Scientist: Which surface of the target does this antibody Fv cover? The target is the KH-like domain of the GTPase Der from Stenotrophomonas maltophilia.

Target sequence: KTFTTSEVNKALEVAYETNPPPTIRGHVSKLRYVHPAGANPPTFIVHGTRLKELQESYKRYLENFFRKRFKLIGTPVSFIFREGT

Starting antibody: VH: QVQLVQSGAEVKKPGASVKVSCKASGYTKTSYEIHWVRQAPGQGLEWMGYIDMIDDDIKYAQNFQDRVTMTRDTSISTAYMELSRLRSDDTAVYYCARSRTVGGYGGFAYWGQGTTVTVSS VL: DIVMSQSPSSLSASVGDRVTITCKSSQSLSDEEMDMDFLAWYQQKPGKSPKLLIYWASTLQSGVPDRFSGSGSGTDFTLTISSLQPEDFATYYCQQNYEGITFGQGTKLEIK

Predicted structure:
Amino acid sequence: KTFTTSEVNKALEVAYETNPPPTIRGHVSKLRYVHPAGANPPTFIVHGTRLKELQESYKRYLENFFRKRFKLIGTPVSFIFREGT
Amino acid sequence: QVQLVQSGAEVKKPGASVKVSCKASGYTKTSYEIHWVRQAPGQGLEWMGYIDMIDDDIKYAQNFQDRVTMTRDTSISTAYMELSRLRSDDTAVYYCARSRTVGGYGGFAYWGQGTTVTVSS
Amino acid sequence: DIVMSQSPSSLSASVGDRVTITCKSSQSLSDEEMDMDFLAWYQQKPGKSPKLLIYWASTLQSGVPDRFSGSGSGTDFTLTISSLQPEDFATYYCQQNYEGITFGQGTKLEIK
Repeated sequence: KTFTTSEVNKALEVAYETNPPPTIRGHVSKLRYVHPAGANPPTFIVHGTRLKELQESYKRYLENFFRKRFKLIGTPVSFIFREGT
Repeated sequence: QVQLVQSGAEVKKPGASVKVSCKASGYTKTSYEIHWVRQAPGQGLEWMGYIDMIDDDIKYAQNFQDRVTMTRDTSISTAYMELSRLRSDDTAVYYCARSRTVGGYGGFAYWGQGTTVTVSS
Repeated sequence: DIVMSQSPSSLSASVGDRVTITCKSSQSLSDEEMDMDFLAWYQQKPGKSPKLLIYWASTLQSGVPDRFSGSGSGTDFTLTISSLQPEDFATYYCQQNYEGITFGQGTKLEIK
């Protein structure tokens, strides 16, 4: 299955609005946009700021959210986080 | 639910400063950037910069960098834009705006009502 | 900075007409592997704030009538109104957010 950048950004938007990353030392991780990068396994590249401080539990939240939304139950899903513009 | 309410119109003389406020209402758990865009009479839209309401991340457009200051007061969810050393060509409507998404890549879905600043001698 | 050029600067059309407005960027508004361009369209009526119509080049904003559509990719983009209504009299702006933020100069649509 292939994914459009539009549908994965809508998924990220819903995931973020439902459960935003926690603030750490007065700073917030921002998940600015996402795009698909591969299919075996489904791979998503998230761009944003302060992503090195993202907790592992939050990364699993995103994986589970995308797995449910895109009907990938039982499929490993990979996220790559990139900081910067 | 998300609303941006701006301060009232201002009349200023050349050389003065103006400080426009933008009070945001809405989400309590989300981070967002407040962008400032101005529009001179009969002209198009010009981006001035943004400030983040949580972590004080700030970026100014190059053309305004030496005259603009953006600040915020998180206790009242208000962003401020101050433009100094005003000239007559700074006469414009100044808008605050917020993107559909945290990163600004989904366009500006929320706009303040605009604040008219008139600079005349 | 990415320069956004709109065409035409103004036009007149009748209710019911199909109207197209174009926007051209000085650089591509997408990365190599993306199928989405960082371009938005706004409507602005006199004395009012801009209203978002289209984002990501072709995605319709919630609450916007489906007679509005966006198309194009790379550097060339089009806003289409399929059947012009009296309330569509306005100025239309394109805006990129691929690198920084810049707006087109605007297209004024007048109803005959």

Colleague: It covers a helix running from Thr5 to Thr18, the following loop, and a strand bearing Lys30, Arg32 and Tyr33. Antibody residues are marked HC or LC, for heavy or light chain, and numbered sequentially along each. All structures and outcomes here are computed, not measured, and may be mistaken.

Scientist: The first trial puts leucine in place of HC Asp55, glutamate in place of LC Tyr55 and aspartate in place of LC Thr59. What happens?

Colleague: HC Asp55 forms a salt bridge with target Arg50. Both LC residues graze target Lys10, and the threonine also grazes Ser6. The variant is far less likely to bind, by the model, and has no reliable pose. Losing the bridge may matter, but the edits cannot be separated.

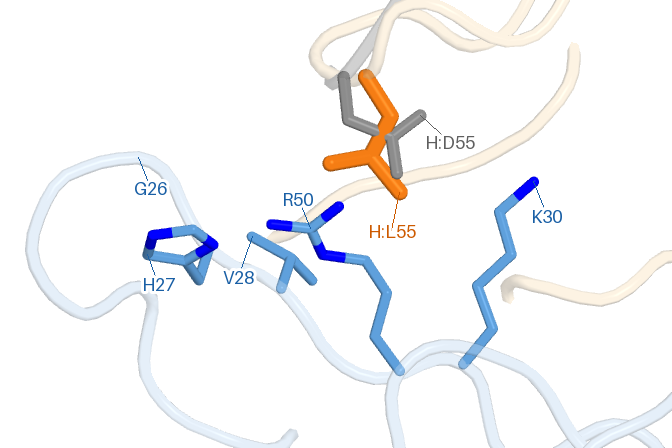
Leucine in place of HC Asp55 near target Lys30 and Arg50, with the old side chain gray, the new one orange and target residues blue. Throughout, dashed lines are the polar contacts of just the one model drawn; the description keeps to bonds found in a majority of the models.

Scientist: What about glutamate in place of LC Phe38, which rests against target Tyr33?

Colleague: A much weaker binder is expected, with no dependable placement. A charged group is probably a poor substitute for ring-against-ring packing.

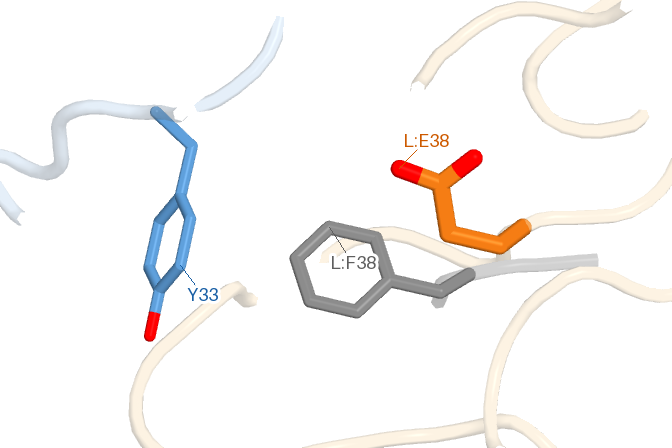
Glutamate in place of LC Phe38, beside target Tyr33.

Scientist: Also in CDR-L1, LC Asp35 just brushes target Thr5. And with glutamine in its place?

Colleague: Binding is about as likely as before, by the model. Glutamine also only brushes Thr5, and a new backbone hydrogen bond from LC Glu33 to target His35 brings no evident benefit.

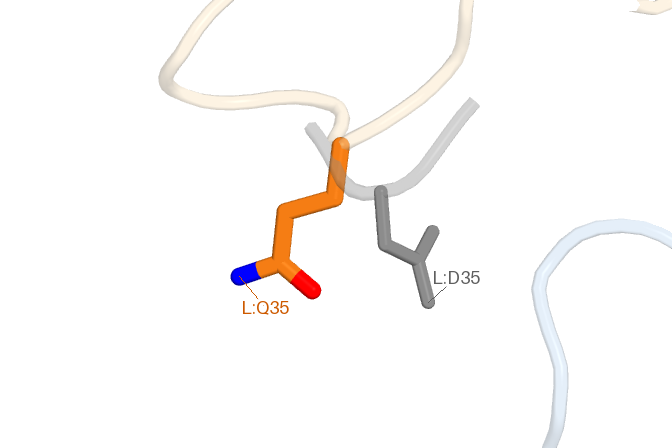
Glutamine in place of LC Asp35, with the old binder laid onto the new pose.

Scientist: Next is lysine in place of HC Thr30, a CDR-H1 residue that skims target Glu17.

Colleague: Expected strength hardly changes. Lysine forms a salt bridge with Glu17, hydrogen-bonds to its backbone and lies against target Pro20. These contacts don't explain the lack of gain.

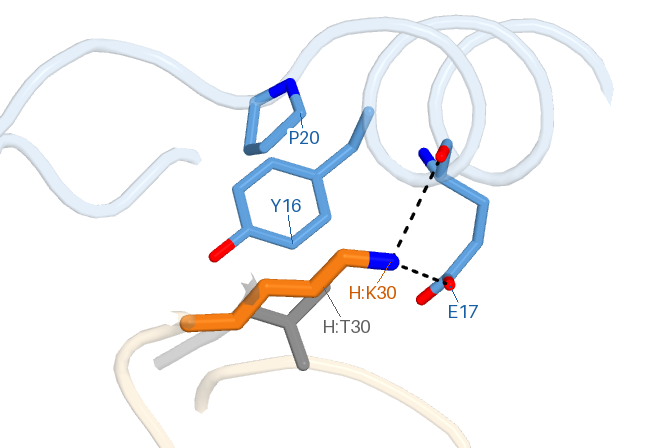
Lysine in place of HC Thr30, near target Tyr16, Glu17 and Pro20.

Scientist: How does lysine fare in place of HC Asp55, the partner of target Arg50?

Colleague: By the model, it is far less likely to bind. No trustworthy pose emerges, but repulsion from target Arg50 and Lys30 is a plausible cause.

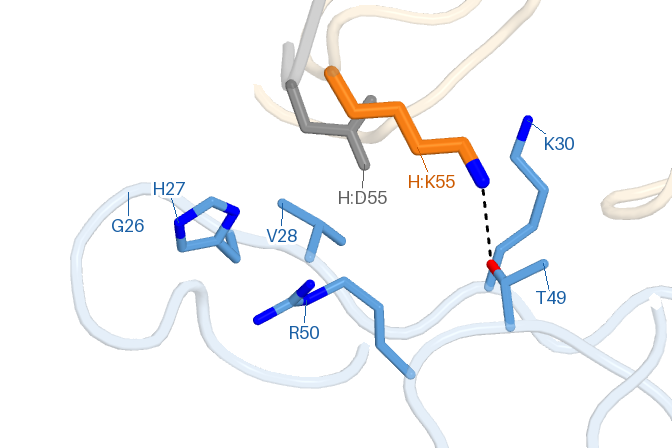
Lysine in place of HC Asp55, near target Val28, Lys30 and Arg50.

Scientist: Now take aspartate in place of HC Ser31, leucine in place of LC Asp31 and glutamate in place of LC Asp35.

Colleague: The old residues make only glancing target contacts: the first with Val28 and Lys30, the second with Tyr33, the third with Thr5. This is expected to be a weaker binder. Its pose is uncertain, and no single edit can be blamed.

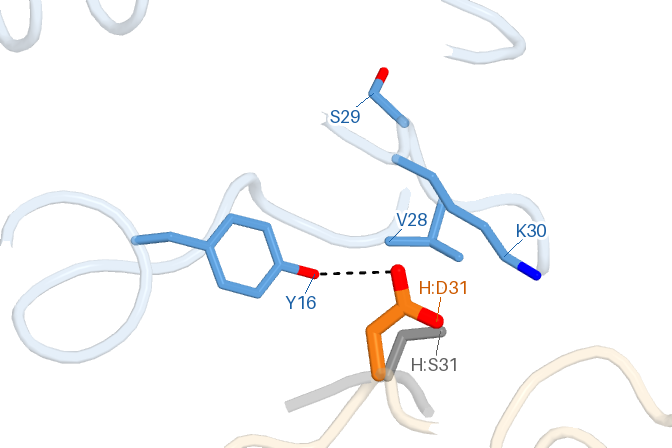
Aspartate in place of HC Ser31, near target Tyr16, Val28 and Lys30.

Scientist: In CDR-H2, HC Asp52 makes a salt bridge with target Lys30. What does arginine do in its place?

Colleague: It makes binding less likely, by the model, and leaves the pose unresolved. Attraction to Lys30 presumably turns into repulsion. The parent sequence is still the starting one.

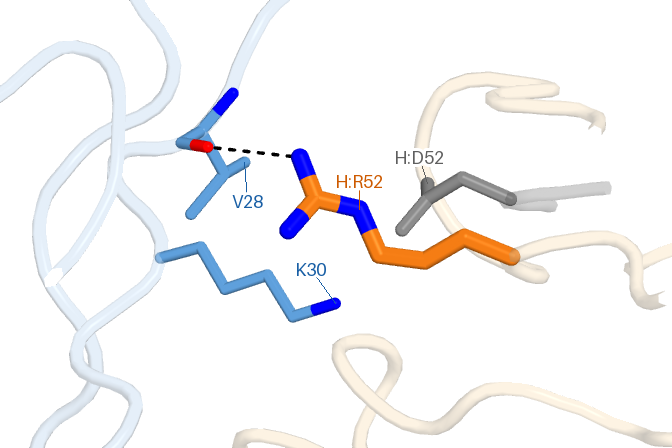
Arginine in place of HC Asp52, near target Val28 and Lys30.

Scientist: And glutamate in place of LC Thr59, in CDR-L2, which scarcely reaches target Ser6 and Lys10?

Colleague: That is expected to be a stronger binder, and it becomes the parent sequence. Glutamate hydrogen-bonds to Ser6 and forms a salt bridge with Lys10. Its reach and charge probably help in this particular setting.

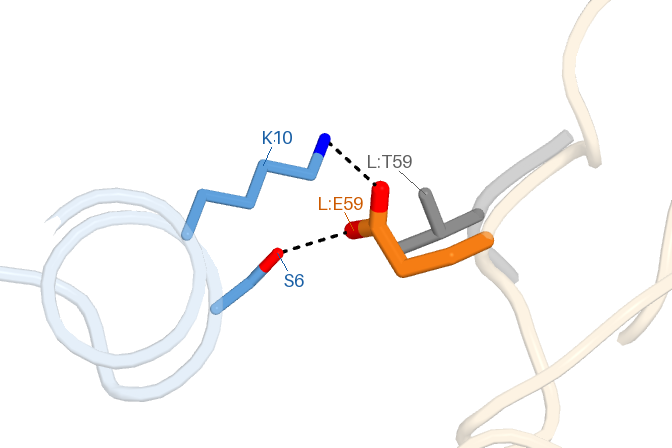
Glutamate in place of LC Thr59, beside target Ser6 and Lys10.

Scientist: The next trial has serine in place of HC Thr30, phenylalanine in place of HC Ser31 and aspartate in place of LC Met36.

Colleague: In this parent, the threonine lies against target Tyr16 and Pro20, the serine grazes target Val28, and the methionine covers target Thr5 and Asn9. Binding becomes much less likely, by the model, with no convincing pose. Charge at a packing site or crowding by the ring could contribute, but neither is isolated.

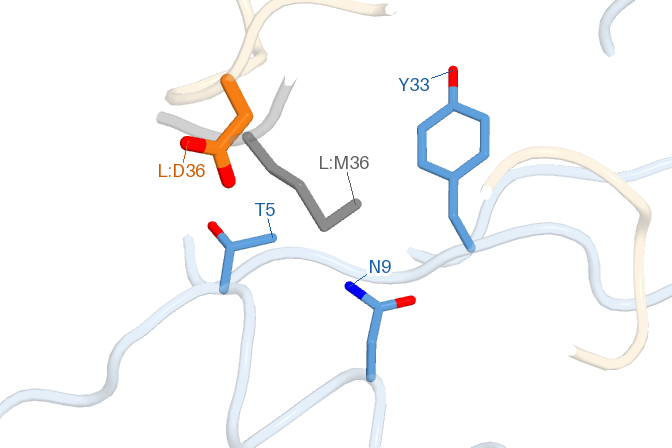
Aspartate in place of LC Met36, near target Thr5, Asn9 and Tyr33.

Scientist: In CDR-H3, HC Tyr105 leans on target Arg32 and Tyr33. What about methionine in its place?

Colleague: A stronger binder is expected, so the edit is kept. Methionine touches the same residues, while LC Asp31 gains packing against target Tyr33 and LC Met34 against target Thr5. A slimmer, flexible side chain may let the light chain settle closer.

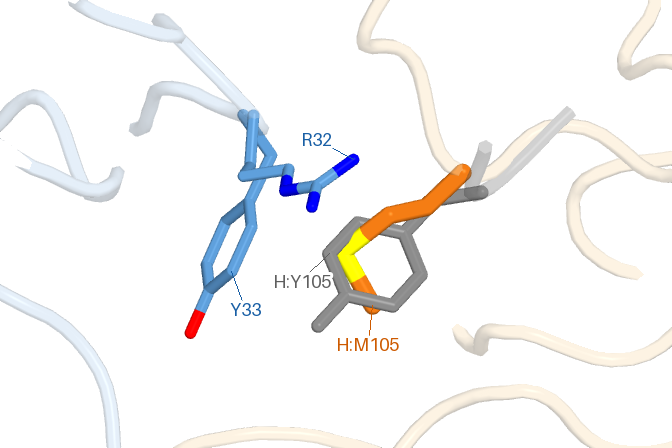
Methionine in place of HC Tyr105, beside target Arg32 and Tyr33.

Scientist: That loop next takes serine in place of HC Thr101, asparagine in place of HC Val102 and threonine in place of HC Gly103.

Colleague: Beforehand, HC Thr101 touches target Glu13, the valine touches target Tyr16 and Glu17, and the glycine backbone hydrogen-bonds to target Arg32. The combination is more likely to bind, by the model, and all three edits join the parent sequence.

Serine keeps the Glu13 contact, and asparagine packs against Glu17 with a backbone hydrogen bond to it. The new threonine retains the Arg32 bond while nestling among target Glu13, Tyr16, Leu31 and Arg32. HC Asp55 also gains contact with target Val28 and a salt bridge to Lys30. Filling space between helix and strand may help, though the credit belongs to the set.

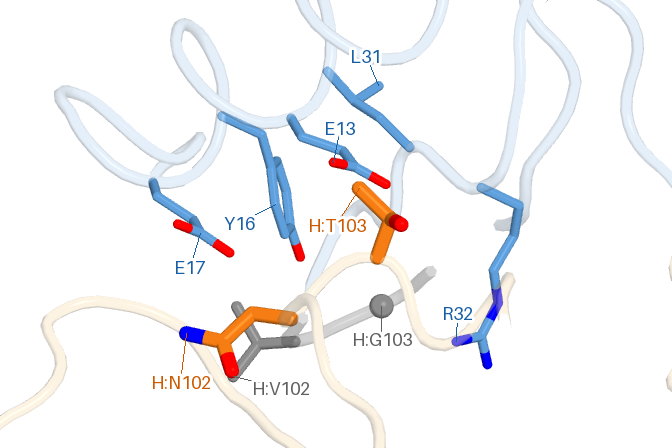
Threonine in place of HC Gly103 and asparagine in place of HC Val102, near target Glu13, Tyr16, Glu17, Leu31 and Arg32.

Scientist: What of leucine in place of HC Ile54, which lightly touches target Thr23 and Val28?

Colleague: It is expected to bind about equally well and is not kept. Leucine sits against Val28, and HC Ser31 gains a hydrogen bond to target Tyr16. These similar hydrophobic side chains seem interchangeable here.

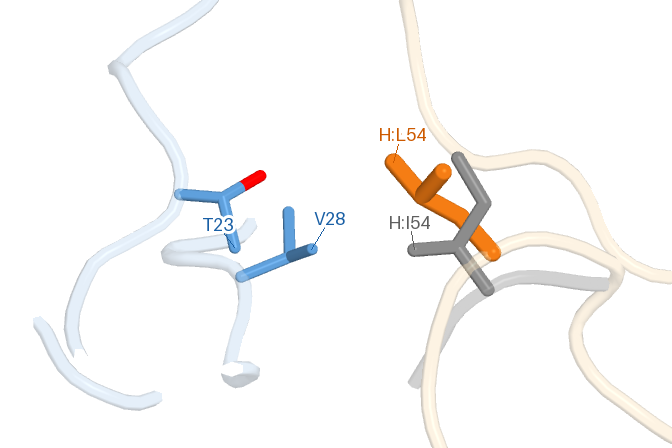
Leucine in place of HC Ile54, near target Thr23 and Val28.

Scientist: Consider methionine in place of HC Thr30, leucine in place of LC Met36 and alanine in place of LC Glu59.

Colleague: On the target, the threonine meets Tyr16 and Pro20, LC Met36 covers Thr5, Ser6 and Asn9, and the glutamate bonds to Ser6 and Lys10. The variant is expected to be a far weaker binder. The new methionine keeps only Pro20, leucine only Thr5, and alanine nothing steady. HC Lys29 also loses its hydrogen bond to target Thr18, and HC Asp55 its hold on target Val28 and Lys30. The cost probably reflects this widespread loosening.

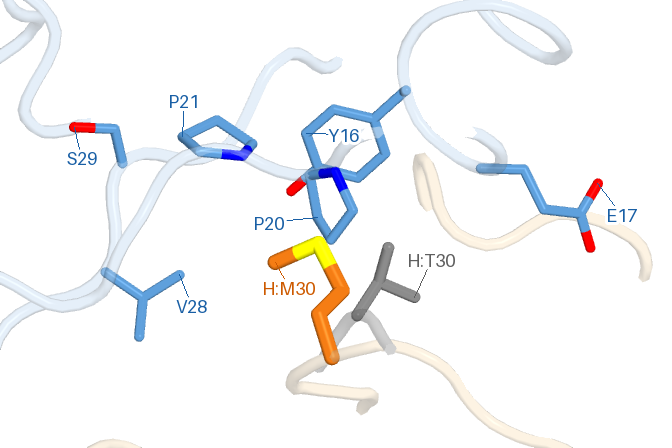
Methionine in place of HC Thr30, near target Tyr16, Pro20 and Val28.

Scientist: And glycine alone in place of HC Thr30, against target Tyr16 and Pro20?

Colleague: By the model, the chance of binding stays level, and the parent sequence stands. Glycine merely grazes Pro20, while HC Asp55 trades its bridge to target Lys30 for a hydrogen bond to target His27. The threonine side chain appears dispensable.

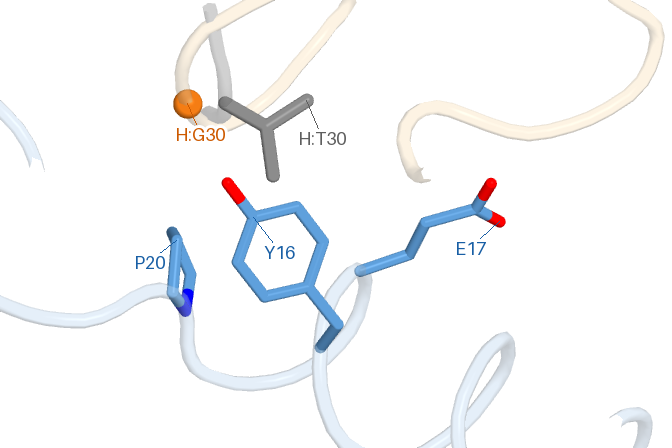
Glycine in place of HC Thr30, near target Tyr16, Glu17 and Pro20.

Scientist: HC Lys29 hydrogen-bonds to the backbone of target Thr18 and lies along Pro20. What happens with serine in its place?

Colleague: The expectation is a weaker binder. Serine makes no lasting contact, and HC Thr30 and HC Ser31 lose their packing against target Tyr16, Pro20 and Val28. The long lysine may anchor this stretch of CDR-H1.

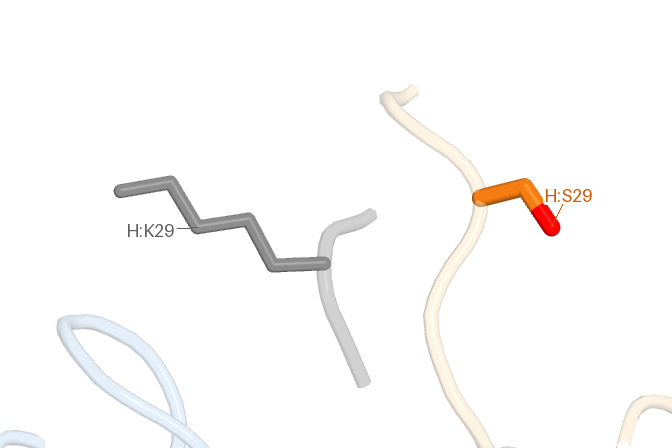
Serine in place of HC Lys29, with the old binder laid onto the new pose.

Scientist: Suppose threonine returns in place of LC Glu59, which bonds to target Ser6 and Lys10?

Colleague: It is about as likely to bind, by the model, so glutamate stays. Threonine only skims both residues. Glutamate's earlier advantage may depend on the surrounding sequence, though the contacts don't show why.

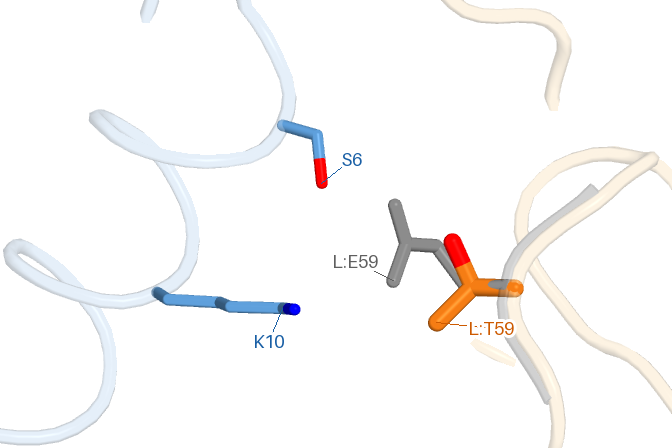
Threonine in place of LC Glu59, beside target Ser6 and Lys10.

Scientist: What about glutamine in place of LC Trp56, which spans target Ser6, Asn9, Lys10 and Glu13?

Colleague: That is expected to be a much weaker binder. Glutamine finds no stable contact, and the interface shifts: HC Thr103 and HC Met105 lose interactions with target Arg32, although HC Gly104 gains a backbone hydrogen bond there. The broad ring probably braces the antibody against the helix.

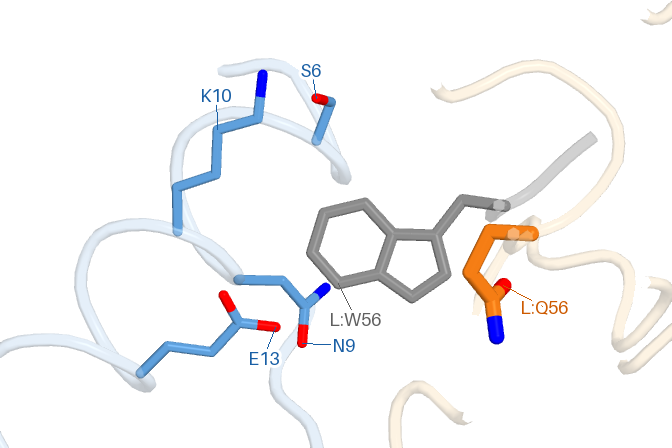
Glutamine in place of LC Trp56, near target Ser6, Asn9, Lys10 and Glu13.

Scientist: Which design comes out best overall?

Colleague: The one carrying LC Glu59 with HC Ser101, Asn102, Thr103 and Met105. It is expected to be a far stronger binder than the start, with a confidently predicted interface.

Its sequence: VH: QVQLVQSGAEVKKPGASVKVSCKASGYTKTSYEIHWVRQAPGQGLEWMGYIDMIDDDIKYAQNFQDRVTMTRDTSISTAYMELSRLRSDDTAVYYCARSRSNTGMGGFAYWGQGTTVTVSS VL: DIVMSQSPSSLSASVGDRVTITCKSSQSLSDEEMDMDFLAWYQQKPGKSPKLLIYWASELQSGVPDRFSGSGSGTDFTLTISSLQPEDFATYYCQQNYEGITFGQGTKLEIK

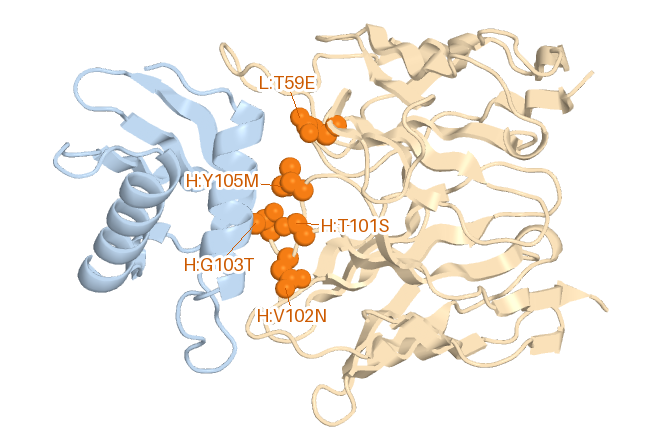
The final complex, with the target pale blue, the binder pale orange and side chains that differ from the start as orange spheres.

Scientist: So what does this target want from a binder?

Colleague: The predictions favor matched charges: HC Asp52, Asp55 and Asp57 around target Lys30, HC Glu33 at target Arg32, and HC Arg100 at target Glu13. They favor large packing residues, with LC Trp56 and probably LC Met36 on the helix, and LC Phe38 and flexible HC Met105 on target Tyr33. Small polar residues suit HC positions 101 to 103 as a group, and a long lysine suits HC position 29. Glutamate at LC position 59 helps in only one of the two settings tried, while HC position 30 tolerates lysine or glycine.

They disfavor positive charge at HC positions 52 and 55, polar replacements for LC Phe38 and LC Trp56, and shortening HC Lys29 to serine.